Mutating a nanobody against a Pseudomonas phytase-like domain

The target was the phytase-like domain-containing protein from Pseudomonas sp. SDI.

Target sequence: MGYHEGPALGRGGMSVVSESDSYRYNVFRADDPTQLVGRMEGDGFVRSPENKILYRVNREGFSTKLGKMVGFTRDAGRDGATIVDEHGKALFSVIRV

Starting nanobody, numbered sequentially along the chain: QVQLQESGGGLVQPGGSLRLSCAASGSVSSLFFSGWYRQPPGKQREWVATIYRDGLLSYADSVKGRFAISRDNAKNTVYLQMNDLKPEDTAVYYCNARQRIPLSWGQGTQVTVSS

Co-folded model of the target and the binder:
Amino acid sequence: MGYHEGPALGRGGMSVVSESDSYRYNVFRADDPTQLVGRMEGDGFVRSPENKILYRVNREGFSTKLGKMVGFTRDAGRDGATIVDEHGKALFSVIRV
Amino acid sequence: QVQLQESGGGLVQPGGSLRLSCAASGSVSSLFFSGWYRQPPGKQREWVATIYRDGLLSYADSVKGRFAISRDNAKNTVYLQMNDLKPEDTAVYYCNARQRIPLSWGQGTQVTVSS
Repeated sequence: MGYHEGPALGRGGMSVVSESDSYRYNVFRADDPTQLVGRMEGDGFVRSPENKILYRVNREGFSTKLGKMVGFTRDAGRDGATIVDEHGKALFSVIRV
Repeated sequence: QVQLQESGGGLVQPGGSLRLSCAASGSVSSLFFSGWYRQPPGKQREWVATIYRDGLLSYADSVKGRFAISRDNAKNTVYLQMNDLKPEDTAVYYCNARQRIPLSWGQGTQVTVSS
């Protein structure tokens, strides 16, 4: 069952998605899937199209730079994930390029 | 790229119901998400509802409690059940879907709510 035992985005196992990940992802708003929020290029961040850091990517999901969780990964695999808030509301879609 | 075709639009009185269908050319169970948008007359297209691969549902505030999105994997179809329709729901309704490549859109189906 892959709901939480599957790999995080990118490499499986104990690795966080943000490091040494060979895959790239686009991040879209959940409430407007045409709205590109940013990209994940494997450096541990979600970056805007202007290369500004928006979020840190960790094993649990997305956080602010200070570590406050913004959202949590759901249905994670090589193709992507959904990012939800603490109540299960979708915030972002993460989709492999 | 998945191809999408909407059906089920029409003219309905306020308070009525319609069910829209979005038939897909491929398996809907493998789509990362699929959903519905609408374009009211003279306005920009706006989001209505989304169903995600794992079954998570999300709705615009204006339709919560009145609309329900669902899918039937055996028929490769996504549905939008619209209840308690209002004149403000008048729009062309589009379905969309994404697996990984660019977002796919249907051609749209007209819904008119008028007495």

All structures and binding effects reported here were computed predictions, and none was measured in an experiment.

Design 1. R53K/L56F/R100K changed three binder residues. In CDR2, R53 had formed a salt bridge and a backbone hydrogen bond with target D75, and L56 had rested against target R74 and A90. In CDR3, R100 had sat near the like-charged target R96. Scoring the mutations suggested poorer binding than the starting design. No reliable pose emerged, so the cause could not be assigned. Lysine keeps arginine's charge but offers fewer hydrogen-bonding options, and phenylalanine may have been too bulky at 56.

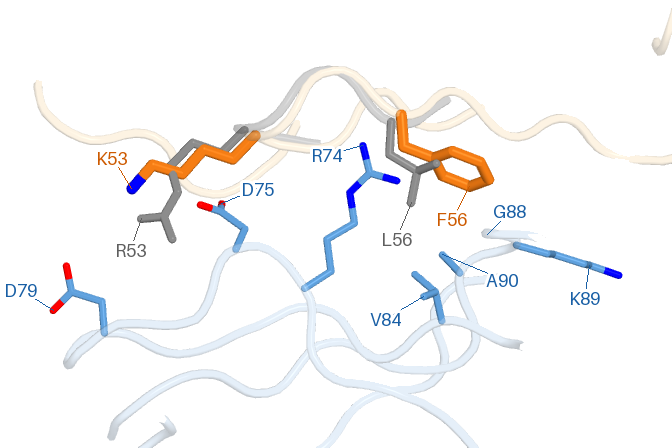
L56F and R53K laid onto the earlier pose near target R74, D75 and A90, with old side chains gray, new ones orange and target residues blue. Here and below, any dashes link polar atoms that lie close in one sampled model; some don't hold up in repeat predictions, and the text doesn't count them.

Design 2. L56F/R100Q again replaced the leucine lying against target R74 and A90, and removed the binder charge beside target R96. The pair was predicted to make binding much weaker, and the nanobody could not be placed with confidence. L56F was common to both designs so far, which made it a suspect, but it was never tested alone.

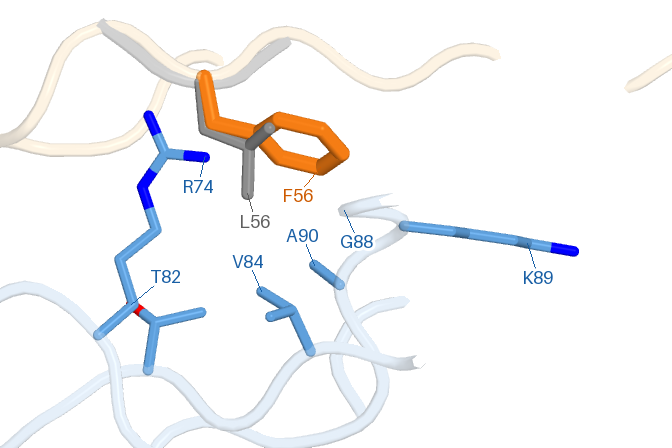
L56F laid onto the earlier pose, near target R74, V84 and A90.

Design 3. L56A alone shortened the binder side chain that touched target R74 and A90. Judged against the best design so far, still the starting one, it conferred greatly diminished predicted binding, with no dependable pose. Alanine probably could not reach the hydrocarbon stem of R74 or the methyl group of A90.

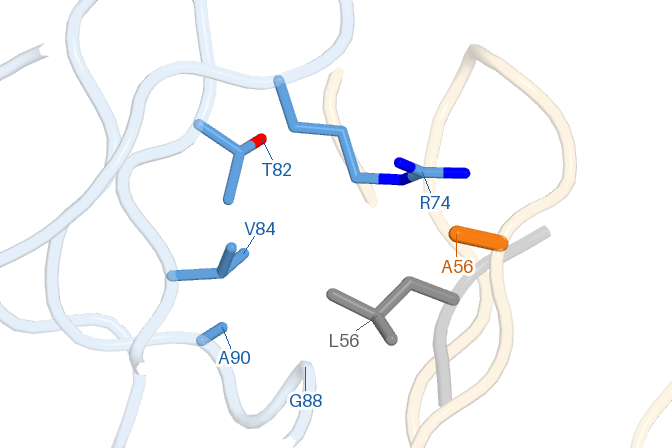
L56A beside target R74 and A90.

Design 4. R100G removed the CDR3 side chain next to target R96. The calculation suggested better binding, and this became the best design so far. G100 only grazed target I95. Elsewhere, binder F32 exchanged target A81 for D79, binder R53 gained a salt bridge to D79, and binder I101 settled against target F28. Relief of charge repulsion may have helped in this setting, but the scattered gains could equally have reflected a more flexible loop letting the interface adjust.

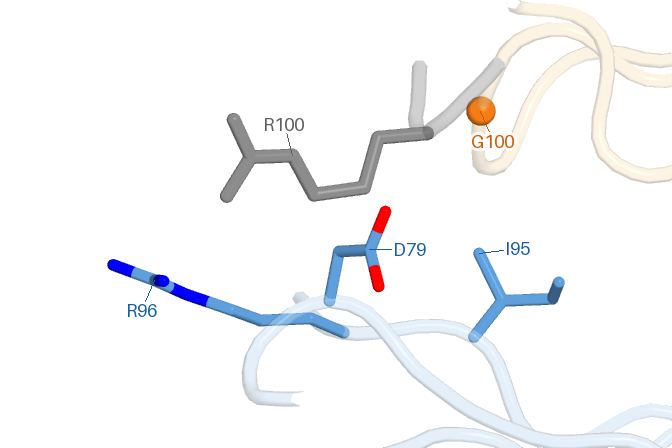
R100G near target D79, I95 and R96.

Design 5. R98G stripped a CDR3 residue that had lain against target F28 and I95 and hydrogen-bonded to the backbone of target P33. The mutation made modelled binding much weaker and left the pose uncertain. Arginine's long side chain can cover hydrophobic surface despite its charge. Glycine likely left that patch bare and may also have loosened the loop.

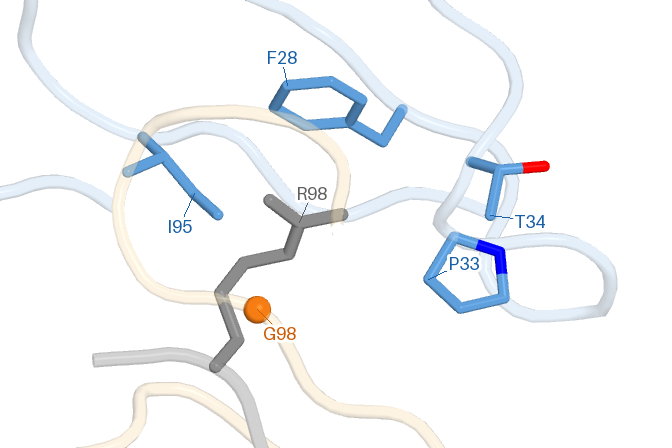
R98G near target F28, P33 and I95.

Design 6. F33T/D54W/L103S touched all three binder loops. F33 had contacted target P33, and L103 target P33 and T34. D54 had lain against target R74 and D75, forming a salt bridge with the first while sharing the charge of the second. Compared with the best design so far, the combination gave far poorer predicted binding and no trustworthy pose. Losing the salt bridge or the nonpolar cover around P33 could each have been responsible.

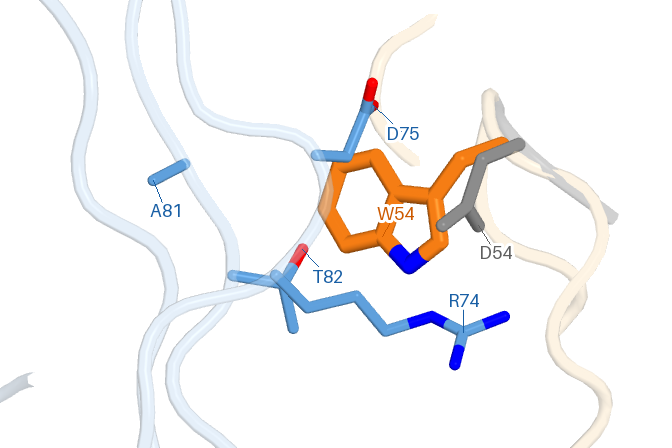
D54W laid onto the earlier pose, beside target R74 and D75.

Design 7. F33N/D54W/L103I revisited the binder residues facing target P33, T34, R74 and D75, this time keeping position 103 hydrophobic. Scoring pointed to much poorer binding, again without a settled pose. A nonpolar residue at 103 was therefore not enough to offset a small polar residue at 33 combined with tryptophan at 54, although isoleucine's different shape might have carried its own cost.

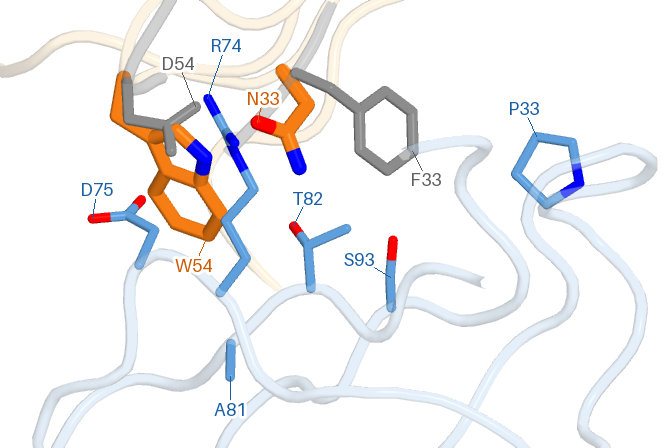
D54W and F33N laid onto the earlier pose, near target P33, R74 and D75.

Design 8. F32H/L56E/R98G replaced binder F32, which had touched target D79, G80 and I95, along with L56, then against target R74, and R98, on target F28, I95 and P33. These mutations were expected to make binding far weaker, and no credible pose was found. R98G had been heavily penalized alone, so the result said little about histidine at 32 or whether glutamate at 56 could pair with R74.

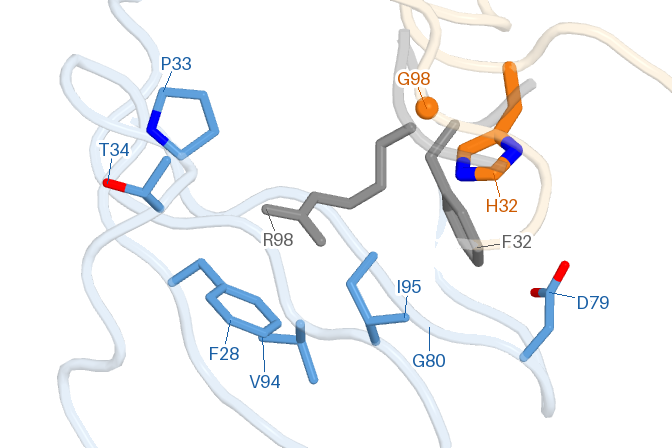
F32H and R98G laid onto the earlier pose, near target F28, P33, D79 and I95.

Design 9. F33W/Y52F altered two binder aromatics: F33 in CDR1, against target P33, and Y52 in CDR2, then against target T82 and A90. Relative to the best design so far, the pair conferred improved predicted binding and was carried forward. W33 covered both target P33 and T34, while F52 lay on target A30 and A90. Binder framework residue Y37 moved from P33 to target D32 and T34, hydrogen-bonding to D32. Binder F32 lost target G80, and binder R98 lost its hydrogen bond to P33. A broader ring over the proline and a less polar ring between the alanines both plausibly suited the surface, but neither was tested alone.

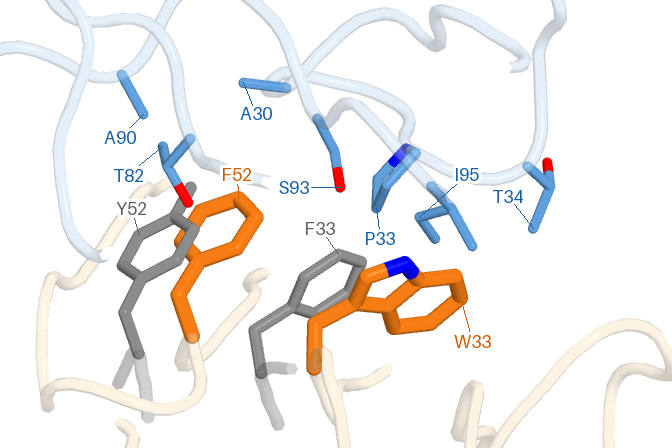
Y52F and F33W near target A30, P33, T34 and A90.

Design 10. F32G/F52D/I101P removed the binder rings at 32, against target D79 and I95, and at 52, against target A30 and A90. It also replaced binder I101, which only brushed target V97. The model suggested far poorer binding and offered no firm pose. Lost aromatic packing and a charge facing two alanines were likely liabilities, and glycine and proline could also have reshaped their loops.

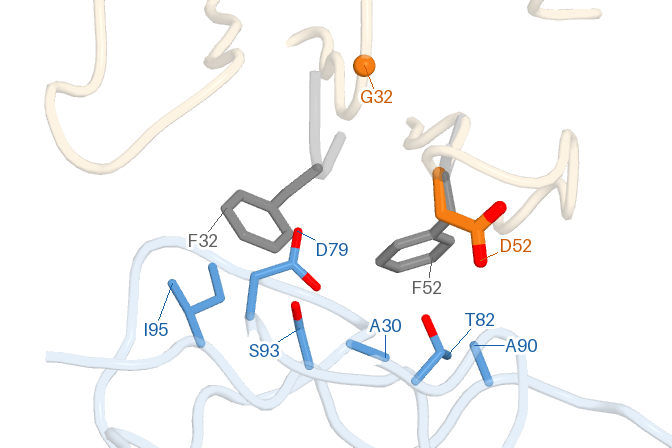
F52D and F32G laid onto the earlier pose, near target A30, D79, A90 and I95.

Design 11. L103S changed only the CDR3 leucine, which now rested on target T34. It made predicted binding much weaker, with no reliable placement of the nanobody. Serine was probably too small and polar to replace that packing or to support the loop. This mutation might have sufficed to explain design 6, though the background differed.

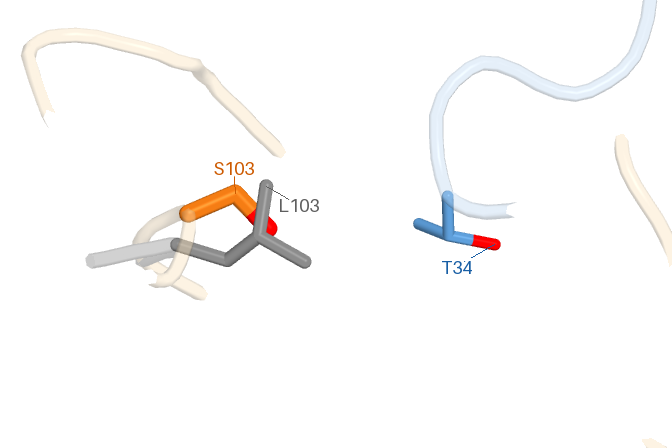
L103S beside target T34.

Design 12. D54H replaced the binder aspartate that had formed a salt bridge with target R74 while lying close to the acidic target D75. Judged against the best design so far, it conferred sharply diminished modelled binding. H54 contacted target D75 and T82, but the salt bridge was gone and binder L56 also lost R74. Holding R74 apparently mattered more than avoiding the like charge of D75, consistent with both D54W designs.

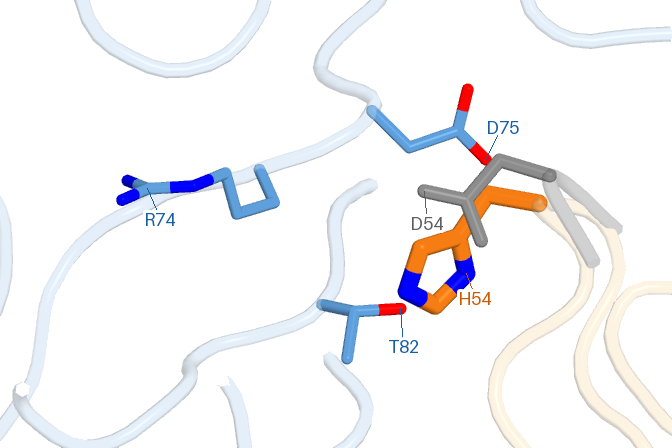
D54H near target R74, D75 and T82.

Design 13. F52Y/R53G restored the hydroxyl to the binder ring lying on target A30 and A90, and removed the arginine paired with target D75 and D79. Scoring indicated much poorer binding, and the pose was unresolved. Tyrosine had been compatible with a defined interface earlier, so losing the salt bridges seemed the likelier cause.

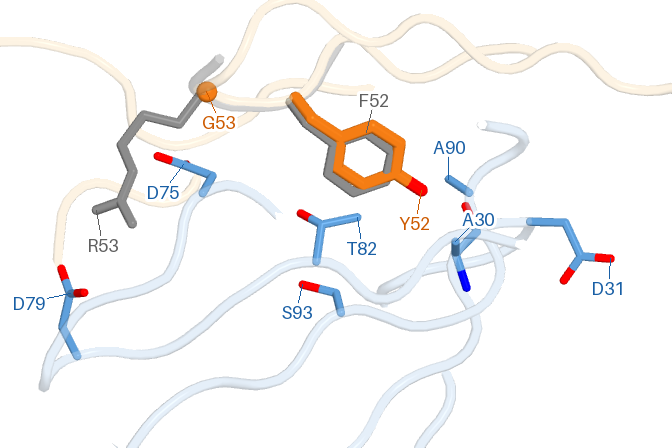
F52Y and R53G laid onto the earlier pose, near target A30, D75, D79 and A90.

Design 14. R53L put a hydrophobic residue in place of the binder arginine bridging target D75 and D79. It was predicted to make binding far weaker and yielded no convincing pose. Leucine retained some bulk but could neither balance the acidic patch nor donate side-chain hydrogen bonds. Together with the lysine and glycine designs, this suggested a preference for arginine, though only leucine was tested alone.

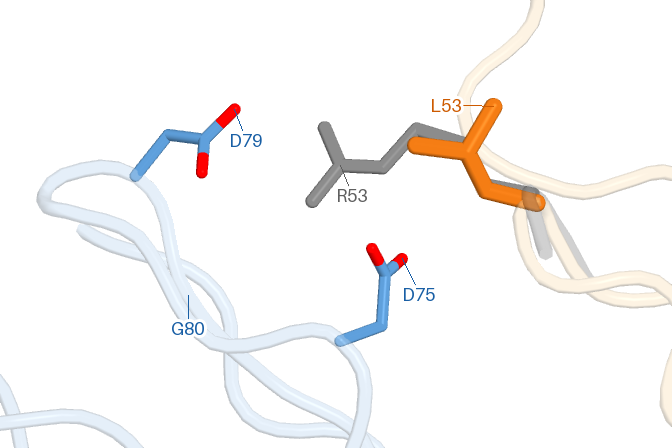
R53L laid onto the earlier pose, beside target D75 and D79.

Design 15. N96Q lengthened a binder residue at the base of CDR3 that had made only glancing contact with target T34. Against the best design so far, it gave greatly diminished computed binding. Q96 still just reached T34, while binder Y37 lost its packing on target D32 and binder D54 its packing on target R74. The longer side chain may have shifted its neighbours, but the contacts did not explain so large an effect.

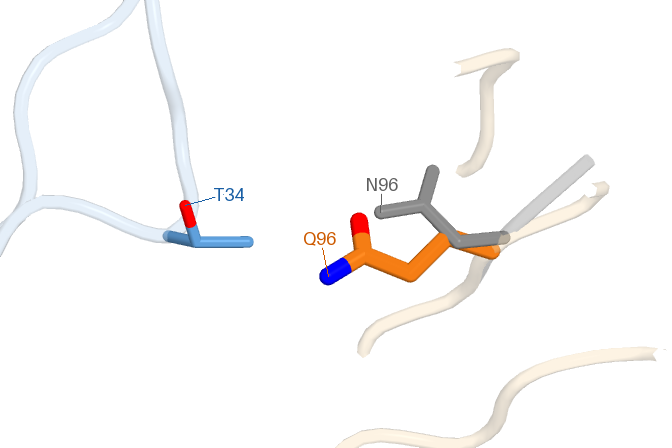
N96Q near target T34.

Design 16. S58A removed a hydroxyl from a CDR2 residue that had lightly touched target A30 and D31. The prediction suggested better binding, and this became the best design so far. A58 remained in faint contact with A30 alone. A small nonpolar residue may have suited that neighbour, but no new contact accounted for the gain.

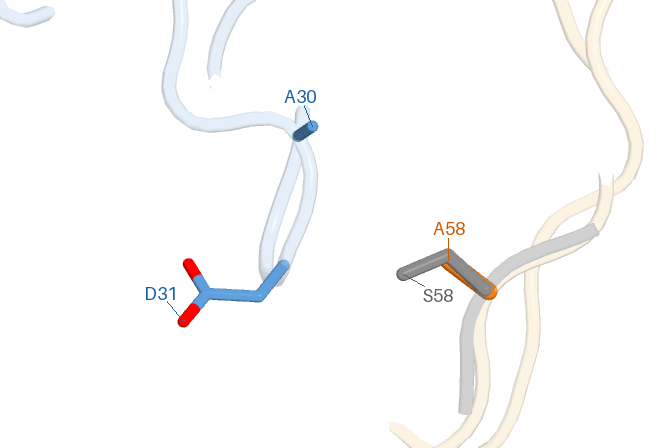
S58A near target A30 and D31.

Design 17. F32W enlarged the CDR1 ring that had rested on target D79 and I95. It made expected binding much weaker. W32 kept both contacts and added target G80, but binder R53 lost its salt bridge to D79, binder T50 lost target P33, and binder I101 lost target V97. The larger ring probably pushed the surrounding interface out of register.

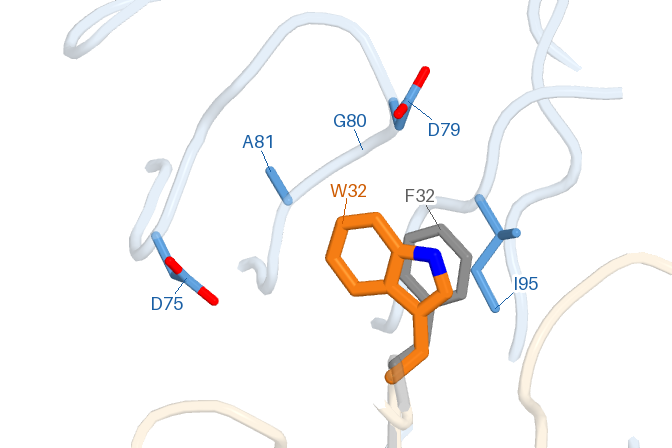
F32W near target D79, G80 and I95.

Design 18. G100R/I101R/P102N rewrote the CDR3 tip. Binder I101 had lain against target V97, while G100 and P102 had made no consistent contact. Judged against the best design so far, the mutations conferred improved predicted binding and were kept. R100 now packed against target R96 despite their shared charge and hydrogen-bonded to the backbone of R96 and V97. R101 and N102 had no stable target contacts. Binder R53 exchanged its D79 salt bridge for a hydrogen bond to the target D75 backbone. Since removing R100 had helped in design 4, its value probably depended on context. The altered neighbours may have positioned it to reach the backbone, but no mutation could be credited individually.

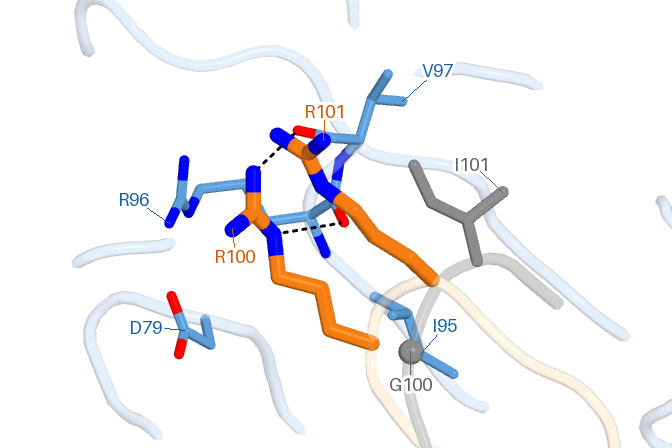
G100R and I101R near target I95, R96 and V97.

Design 18 was the best overall, with a confidently modelled interface and far better predicted binding than the start. It carried F33W/Y52F/S58A/I101R/P102N, with position 100 back to its original arginine.

Final sequence: QVQLQESGGGLVQPGGSLRLSCAASGSVSSLFWSGWYRQPPGKQREWVATIFRDGLLAYADSVKGRFAISRDNAKNTVYLQMNDLKPEDTAVYYCNARQRRNLSWGQGTQVTVSS

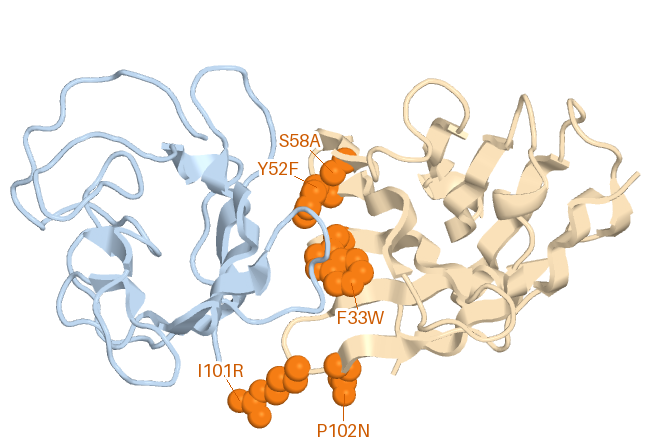
The final complex, with the target pale blue, the binder pale orange and side chains that differ from the start shown as orange spheres.

For this target, the predictions favored complementary charges on CDR2: binder R53 facing target D75, and binder D54 facing target R74. They also favored closely fitted packing, with binder L56 on target R74 and A90, F32 on target D79 and I95, and the long R98 side chain over target F28 and I95. Binder W33 and L103, supported by framework Y37 and W47, covered the target loop from D31 to T34. The preference for W33 came jointly with that for F52, between target A30 and A90. At the margins, the predictions favored alanine at binder 58 and asparagine at 96, and accepted arginine at 100 where it could reach the target backbone. They disfavored neutralizing binder 53 or 54, shrinking 56, 98 or 103, and enlarging 32 or 96.